# Antibody Fv designs against a ribonuclease P protein

The target was the protein component of ribonuclease P from unclassified Rickettsiales. Its site comprised a helical face, neighboring strands and loops, and several basic side chains.

Target sequence: MSLNKIKKNSDYALVFKHGKYLNLESFTIQYYNKTSTNLHKSTRFGIIASRKVGNSIKRNLAKRRIRALIVSLQSLFQNGYDYILIAKKKVIDMKFDCLSLELSNGLKKIKLIEK

Starting Fv: VH: DVQLQESGPSLVKPSQTLSLTCSVTGDEIIRYFMSWIRKFPGNRLEYMGYVVYNGYTSYNPSLKSRISITRDTSKNQYYLDLNSVTTEDTATYYCANMQNGYWGQGTLVTVSA VL: DIVLTQSPATLSVTPGNSVSLSCRASQSVGNRLHWYQQKSHESPRLLIKFVSERASGIPSRFSGSGSGTDFTLSINSVETEDFGMYFCQQDYLELDTFGGGTKLEIK

Every structure here was computed, and every binding verdict was a prediction from the modelled interface, not a measurement. Numbering is sequential along each chain. Binder residues carry VH or VL; unprefixed residues belong to the target. Each design was built on and compared with the incumbent, the best so far.

## The H18 edge and the F16 patch

The first design tried VH D27V, VL D91T and VL L93M; predicted binding dropped. The backbone of VL D91 had hydrogen-bonded to H18, while the other two positions only grazed the target. The variant could not be placed reliably, leaving the loss unexplained.

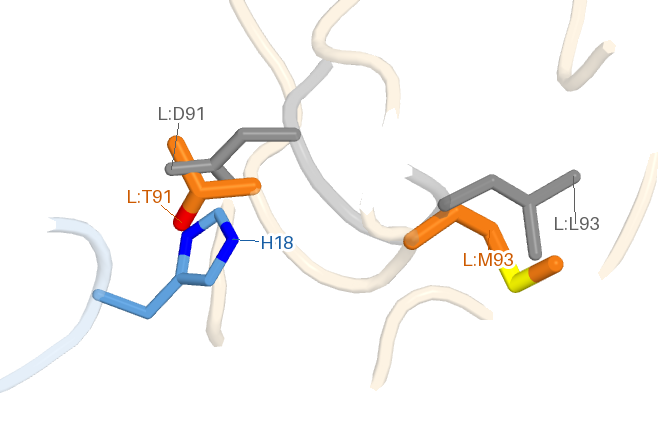
VL D91T and VL L93M near H18, with old side chains gray, new ones orange and target residues blue. Throughout, dashed lines are the polar contacts of just the one model drawn; the description keeps to bonds found in a majority of the models.

In predicted binding, VH D27V, VH R31I, VH Y32W and VH Y53V were a large step backward. VH Y32 and VH Y53 had both rested on F16 and I48. Enlarging one ring and removing the other may have spoiled that hydrophobic fit, though no dependable pose showed it.

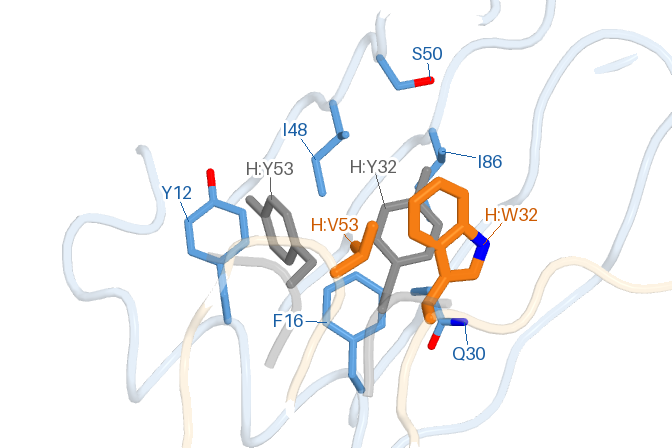
VH Y32W and VH Y53V beside F16, I48 and I86.

Modelled with the target, the variant carrying VH Y50Q, VH N54Y, VH N100V and VL E53Y seemed a far weaker binder. The original residues had covered A13, K17 and Y21, hydrogen-bonded to N9 and paired with K20. With the new pose uncertain, no single replacement could be blamed.

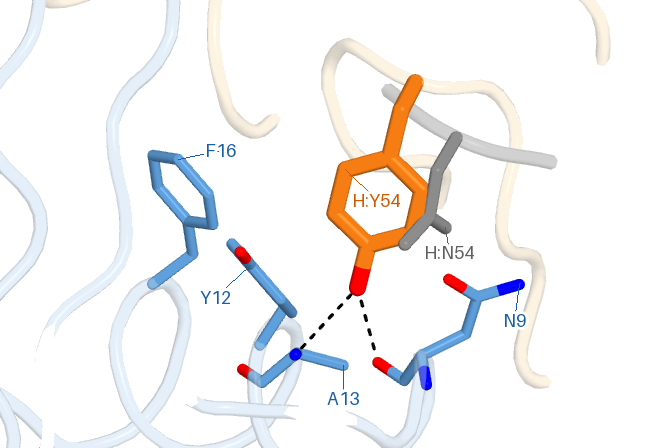
VH N54Y beside N9, Y12 and A13.

With VH Y32F, VH F33Y and VL E53D, computed binding fell. These conservative replacements altered hydroxyls on the rings against F16 and shortened the acid paired with K20. The fit may have been sensitive to small changes, but the new geometry was unresolved.

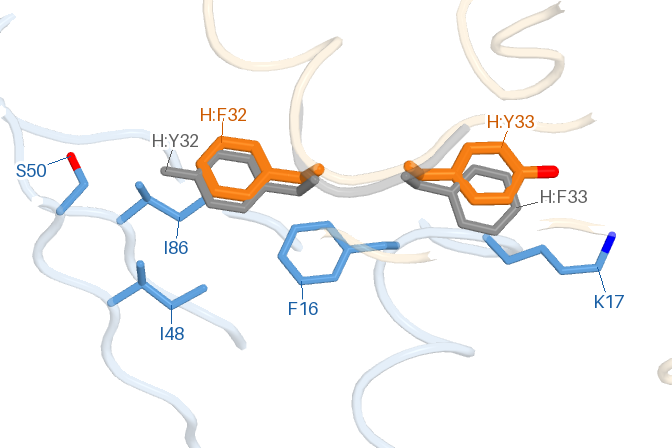
VH Y32F and VH F33Y near F16, K17 and I48.

## The G19 loop and the K52 flank

VH E28T, VH Q99W and VL E53P were a predicted setback. They removed side chains that had bonded to S50, the G19 backbone and K20, respectively. Losing those polar links was a plausible cost, although no trustworthy pose emerged.

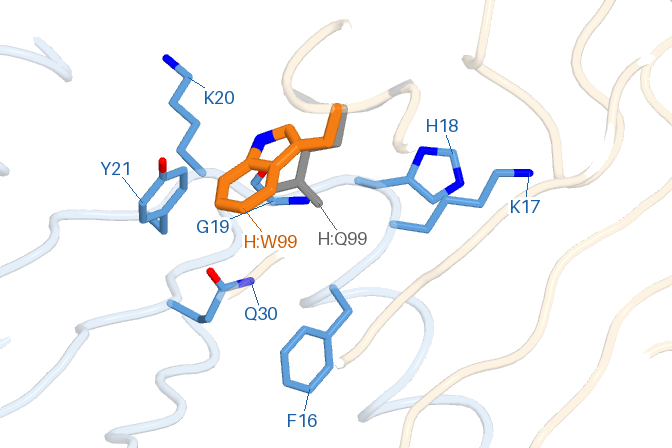
VH Q99W near F16, G19 and Y21.

The VH Y53L, VH Q99R and VL E53Q variant appeared weaker in the model. It gave up a ring on F16 and I48, the amide bonded to G19 and the charge opposite K20. Where the new side chains sat remained uncertain.

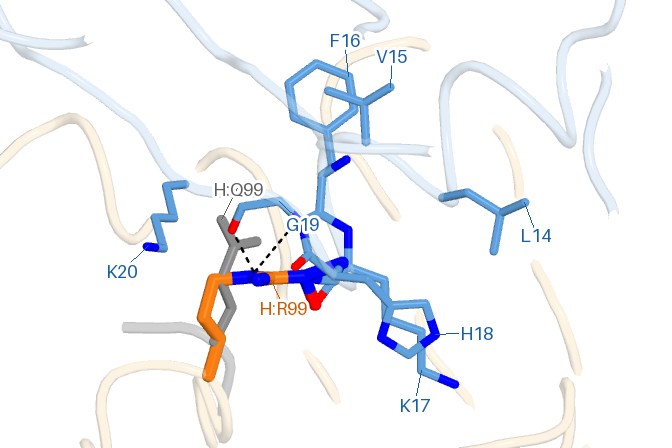
VH Q99R alongside the stretch from L14 to K20.

The next design tried VH E28D, VH R31K and VH F33L; predicted binding rose, making it the incumbent. VH E28 had hydrogen-bonded to S50, whereas VH D28 formed a salt bridge with K52. VH R31 had held a positive charge near that same lysine, while VH K31 merely brushed S50. VH L33 kept the packing on F16 and K17, and VH Q99 shifted its backbone partner from G19 to K17. Better charge matching around K52 may have helped.

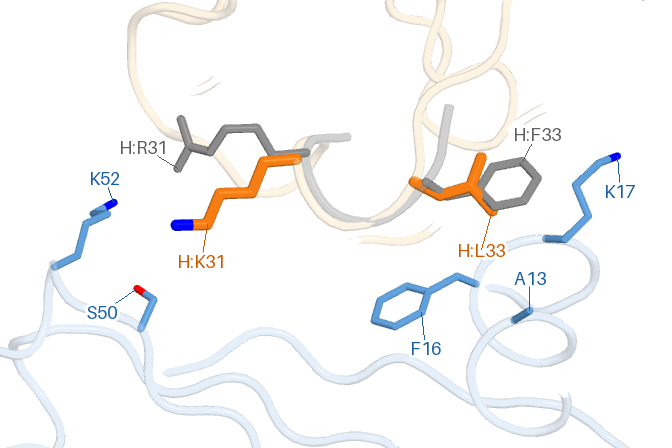
VH F33L and VH R31K with F16, K17, S50 and K52.

For computed binding, VH Y32H, VH L33F and VH Q99K were a large retreat from the new incumbent. VH Y32 had lain against F16, I48 and I86, a surface perhaps ill suited to the more polar histidine. The other replacements both altered residues touching K17, and no reliable pose clarified their roles.

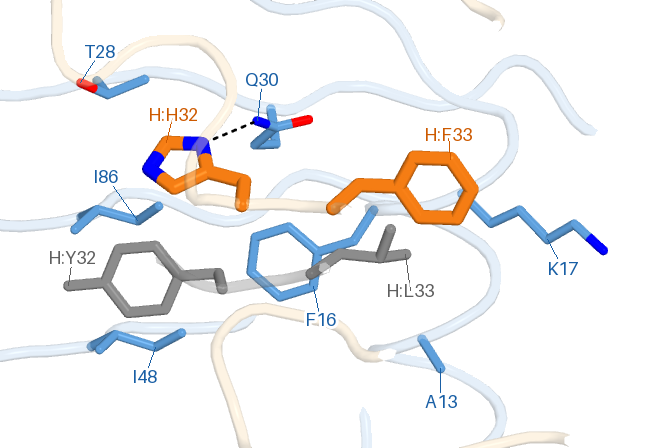
VH Y32H and VH L33F near F16, K17, I48 and I86.

## The helix from N9 to H18

The modelled variant with VH N54F, VH Y56R and VL R32Q seemed no different as a binder and was not kept. VH F54 traded a hydrogen bond to N9 for added packing on Y12. VH R56 kept S10 but lost N9 and A13, and VL Q32 held H18 only through the target's backbone. Gains and losses may have cancelled.

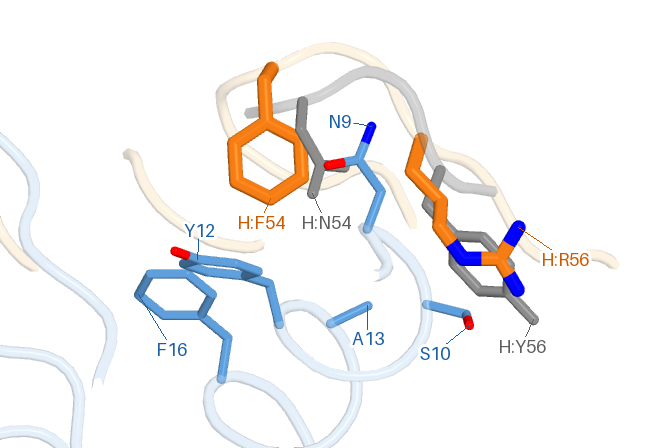
VH N54F and VH Y56R beside N9, S10, Y12 and A13.

With VH L33E, VH Y50K, VL R32N and VL E53L, predicted binding fell sharply. The replacements put an acid where leucine had met F16 and a base where tyrosine had met K17, and changed the partners of H18 and K20. Charge burial and repulsion were possible causes, but the pose was too uncertain to tell.

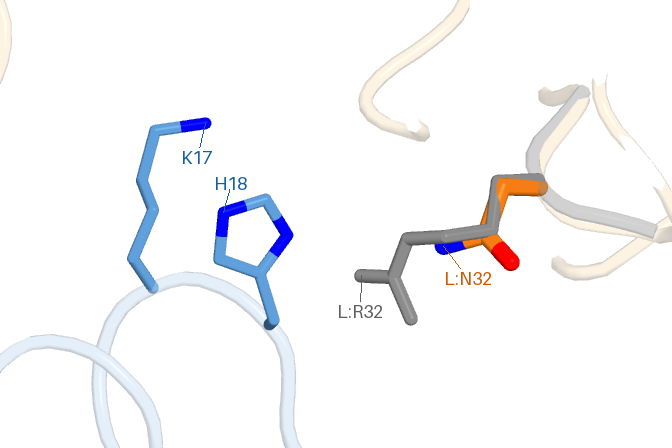
VL R32N near K17 and H18, with the variant laid onto the earlier design's pose.

VH K31G, VH Q99K and VL R32N were a predicted improvement and were carried forward. Where glutamine had bonded to the K17 backbone, VH K99 hydrogen-bonded to the backbones of V15, F16 and G19. An ammonium group suits the exposed carbonyls at a helix end. VH G31 and VL N32 made only glancing contact, VH D28 switched its salt bridge to R51, and VH Y32 lost its packing on F16 and I48. Both VH Q99K and VL R32N had appeared in much poorer designs, so context evidently mattered.

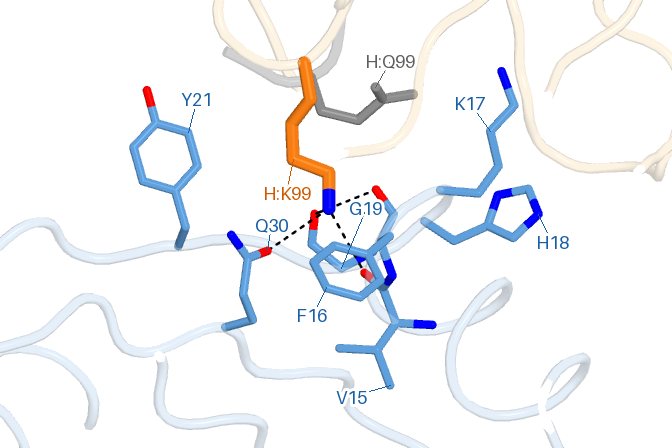
VH Q99K among V15, F16, G19 and Y21.

The variant with VH S35K, VH Y50F, VH N100I and VL D91Y looked weaker when modelled. VH I100 lost the hydrogen bond to Y21, VL Y91 exchanged a backbone bond to H18 for packing, and VH F50 loosened against K17. VH K35 found no stable partner. The lost polar contacts may have outweighed new backbone bonds elsewhere.

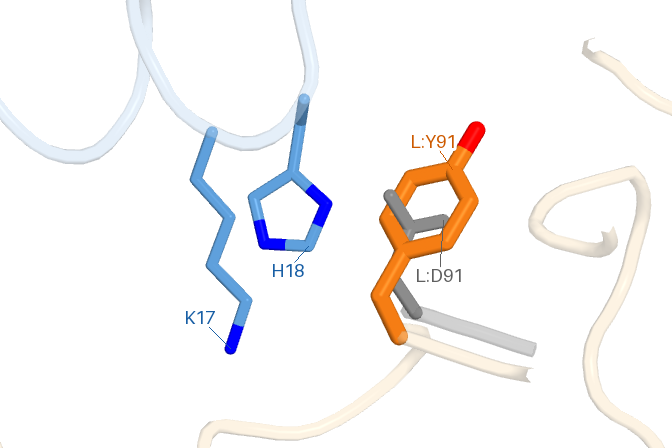
VL D91Y beside K17 and H18.

Another design tried VH V52I, VH G101N, VL L93N and VL E94L; computed binding rose, and it became the incumbent. VL L94 lay against A13, L14 and K17, where glutamate had made no lasting contact. VH I52 stayed on A13 and F16, and neither new asparagine engaged the target steadily. Added nonpolar coverage was a likely contributor, but VH D28 also regained its K52 salt bridge, VH I30 reached I86 and the VH G31 backbone bonded to Q30.

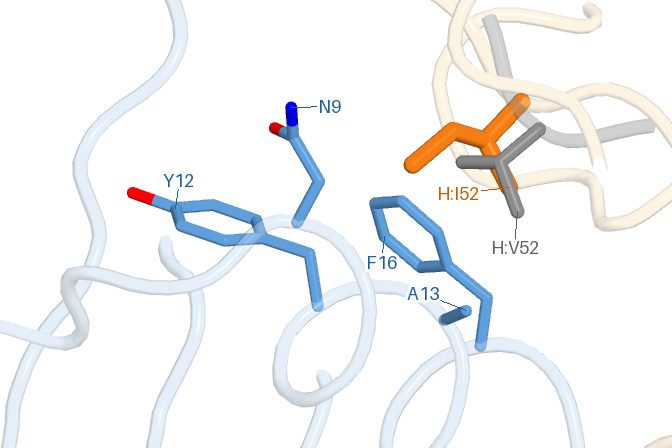
VH V52I near Y12, A13 and F16.

## The strand face and its rim

In modelled binding, VH S35A, VH I52L, VH Y53V and VL D91T were a step backward. VH L52 and VH V53 retained their predecessors' partners, but VL T91 stopped packing against K17 and H18, and VH A35 stayed out of steady contact. VH I30 and VH G31 also lost their holds, suggesting that their loop had shifted.

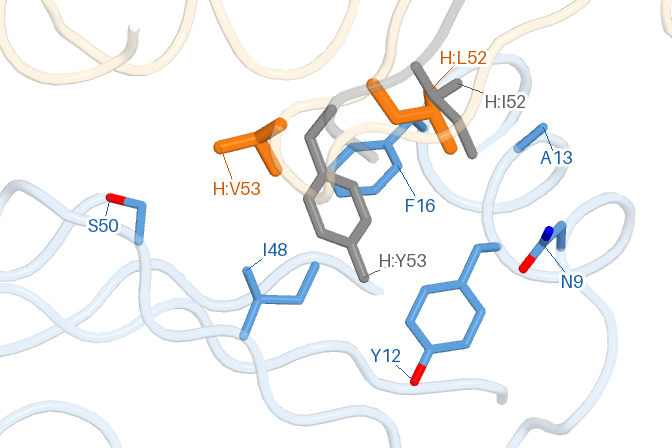
VH I52L and VH Y53V with Y12, A13, F16 and I48.

The VH G31L, VH M34L, VH M98L and VL N93K variant was predicted to bind more weakly. VH L31 leaned on T28 and I86 but lacked glycine's backbone bond to Q30; the other new leucines had no stable contacts. Although the VL K93 backbone bonded to K17, VL D91 and VL L94 lost their packing there. Either exchange could have been responsible.

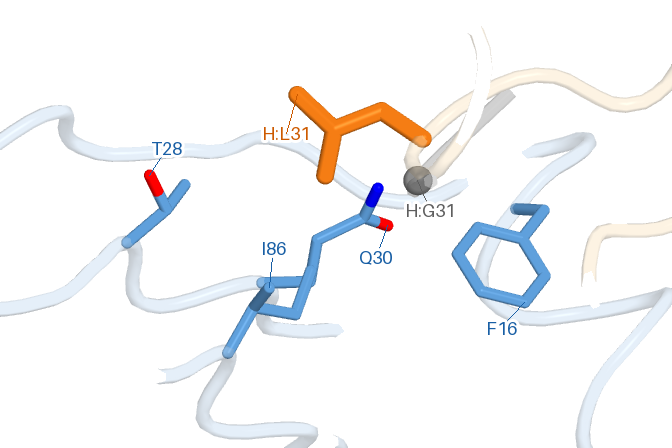
VH G31L beside T28, Q30 and I86.

With VH Y32Q, VH I52P and VH K99R, modelled binding dropped steeply. VH R99 kept backbone bonds to F16 and G19 but lost V15, Q30 and the lysine's packing, perhaps because its broad guanidinium fitted less closely. VH P52 gave up A13, and VH Q32, like the tyrosine, hardly engaged the target.

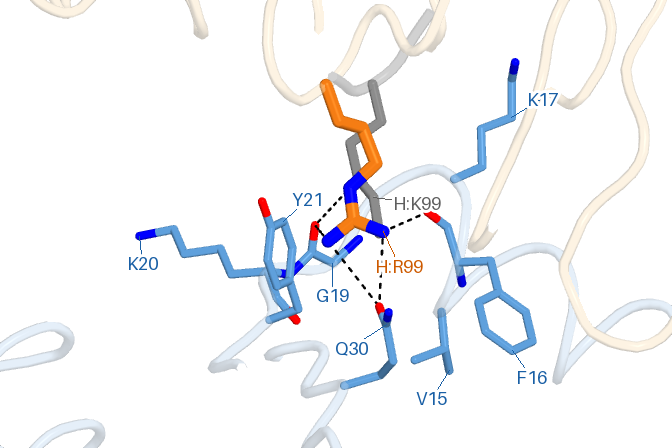
VH K99R near V15, F16, G19 and Q30.

VH I30R, VH G31N and VH Y56V were a large predicted loss. Isoleucine had rested on S50 and I86, whereas VH R30 sat near K52 and K88, probably suffering repulsion. VH N31 touched Y21 instead of bonding to Q30, VH V56 lost S10, and the salt bridge from VH D28 to K52 disappeared.

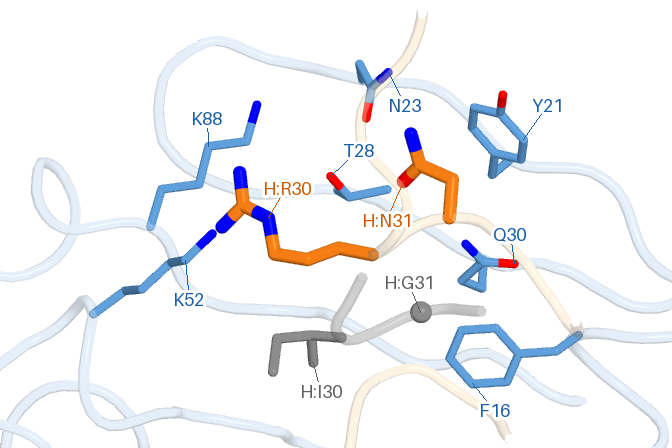
VH I30R and VH G31N with Y21, Q30, K52 and K88.

Modelled in complex, the VH D28S, VH Y53F and VH K99N variant seemed a weaker binder. Serine could not supply the K52 salt bridge, and the shorter VH N99 retained only the F16 backbone bond and packing on K17. VH F53 added contact with Y12, apparently without compensating.

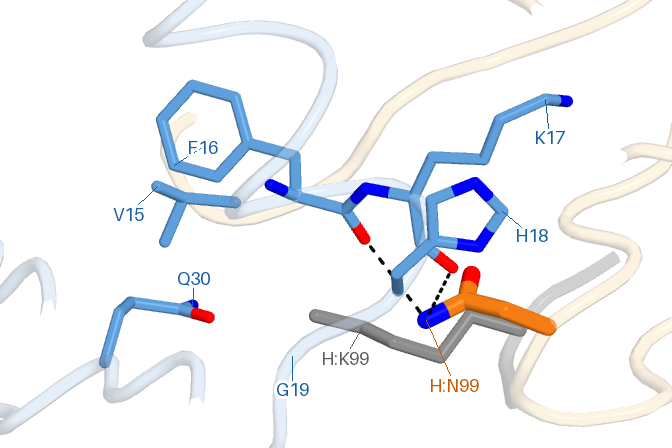
VH K99N among V15, F16, K17 and G19.

## The whole interface

The best design was the incumbent established by VH V52I, VH G101N, VL L93N and VL E94L. Relative to the start, it also carried VH E28D, VH R31G, VH F33L, VH Q99K and VL R32N. Its predicted binding was far better than the starting Fv's, and its interface was modelled with confidence.

Final Fv: VH: DVQLQESGPSLVKPSQTLSLTCSVTGDDIIGYLMSWIRKFPGNRLEYMGYVIYNGYTSYNPSLKSRISITRDTSKNQYYLDLNSVTTEDTATYYCANMKNNYWGQGTLVTVSA VL: DIVLTQSPATLSVTPGNSVSLSCRASQSVGNNLHWYQQKSHESPRLLIKFVSERASGIPSRFSGSGSGTDFTLSINSVETEDFGMYFCQQDYNLLDTFGGGTKLEIK

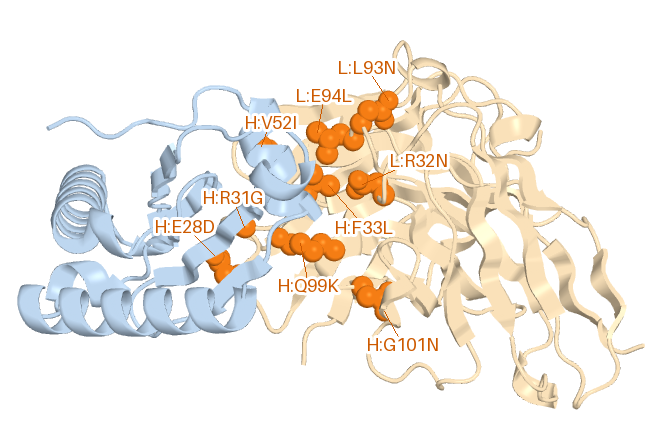
The final complex, with the target pale blue, the binder pale orange and side chains differing from the start as orange spheres.

Replacements always came in groups, so positional preferences remained inferences. The predictions favored nonpolar coverage of A13, L14, F16 and I48, using aliphatic VH L33, VH I52 and VL L94 alongside aromatic VH Y53. At the helix end they favored VH K99, bonded to Q30 and the V15, F16 and G19 backbones. Acids met the target's lysines, VH D28 at K52 and VL D96 at K17. Hydrophobic VH I30 and small VH G31 fitted against the strands, while VH N54 and VH Y56 held the N9 end and VL D91 held H18.

The predictions disfavored combinations that put positive charge near K52 and K88, placed an acid at VH 33, swapped the VH 53 ring for an aliphatic side chain, enlarged VH G31, or replaced VH K99 with arginine or asparagine.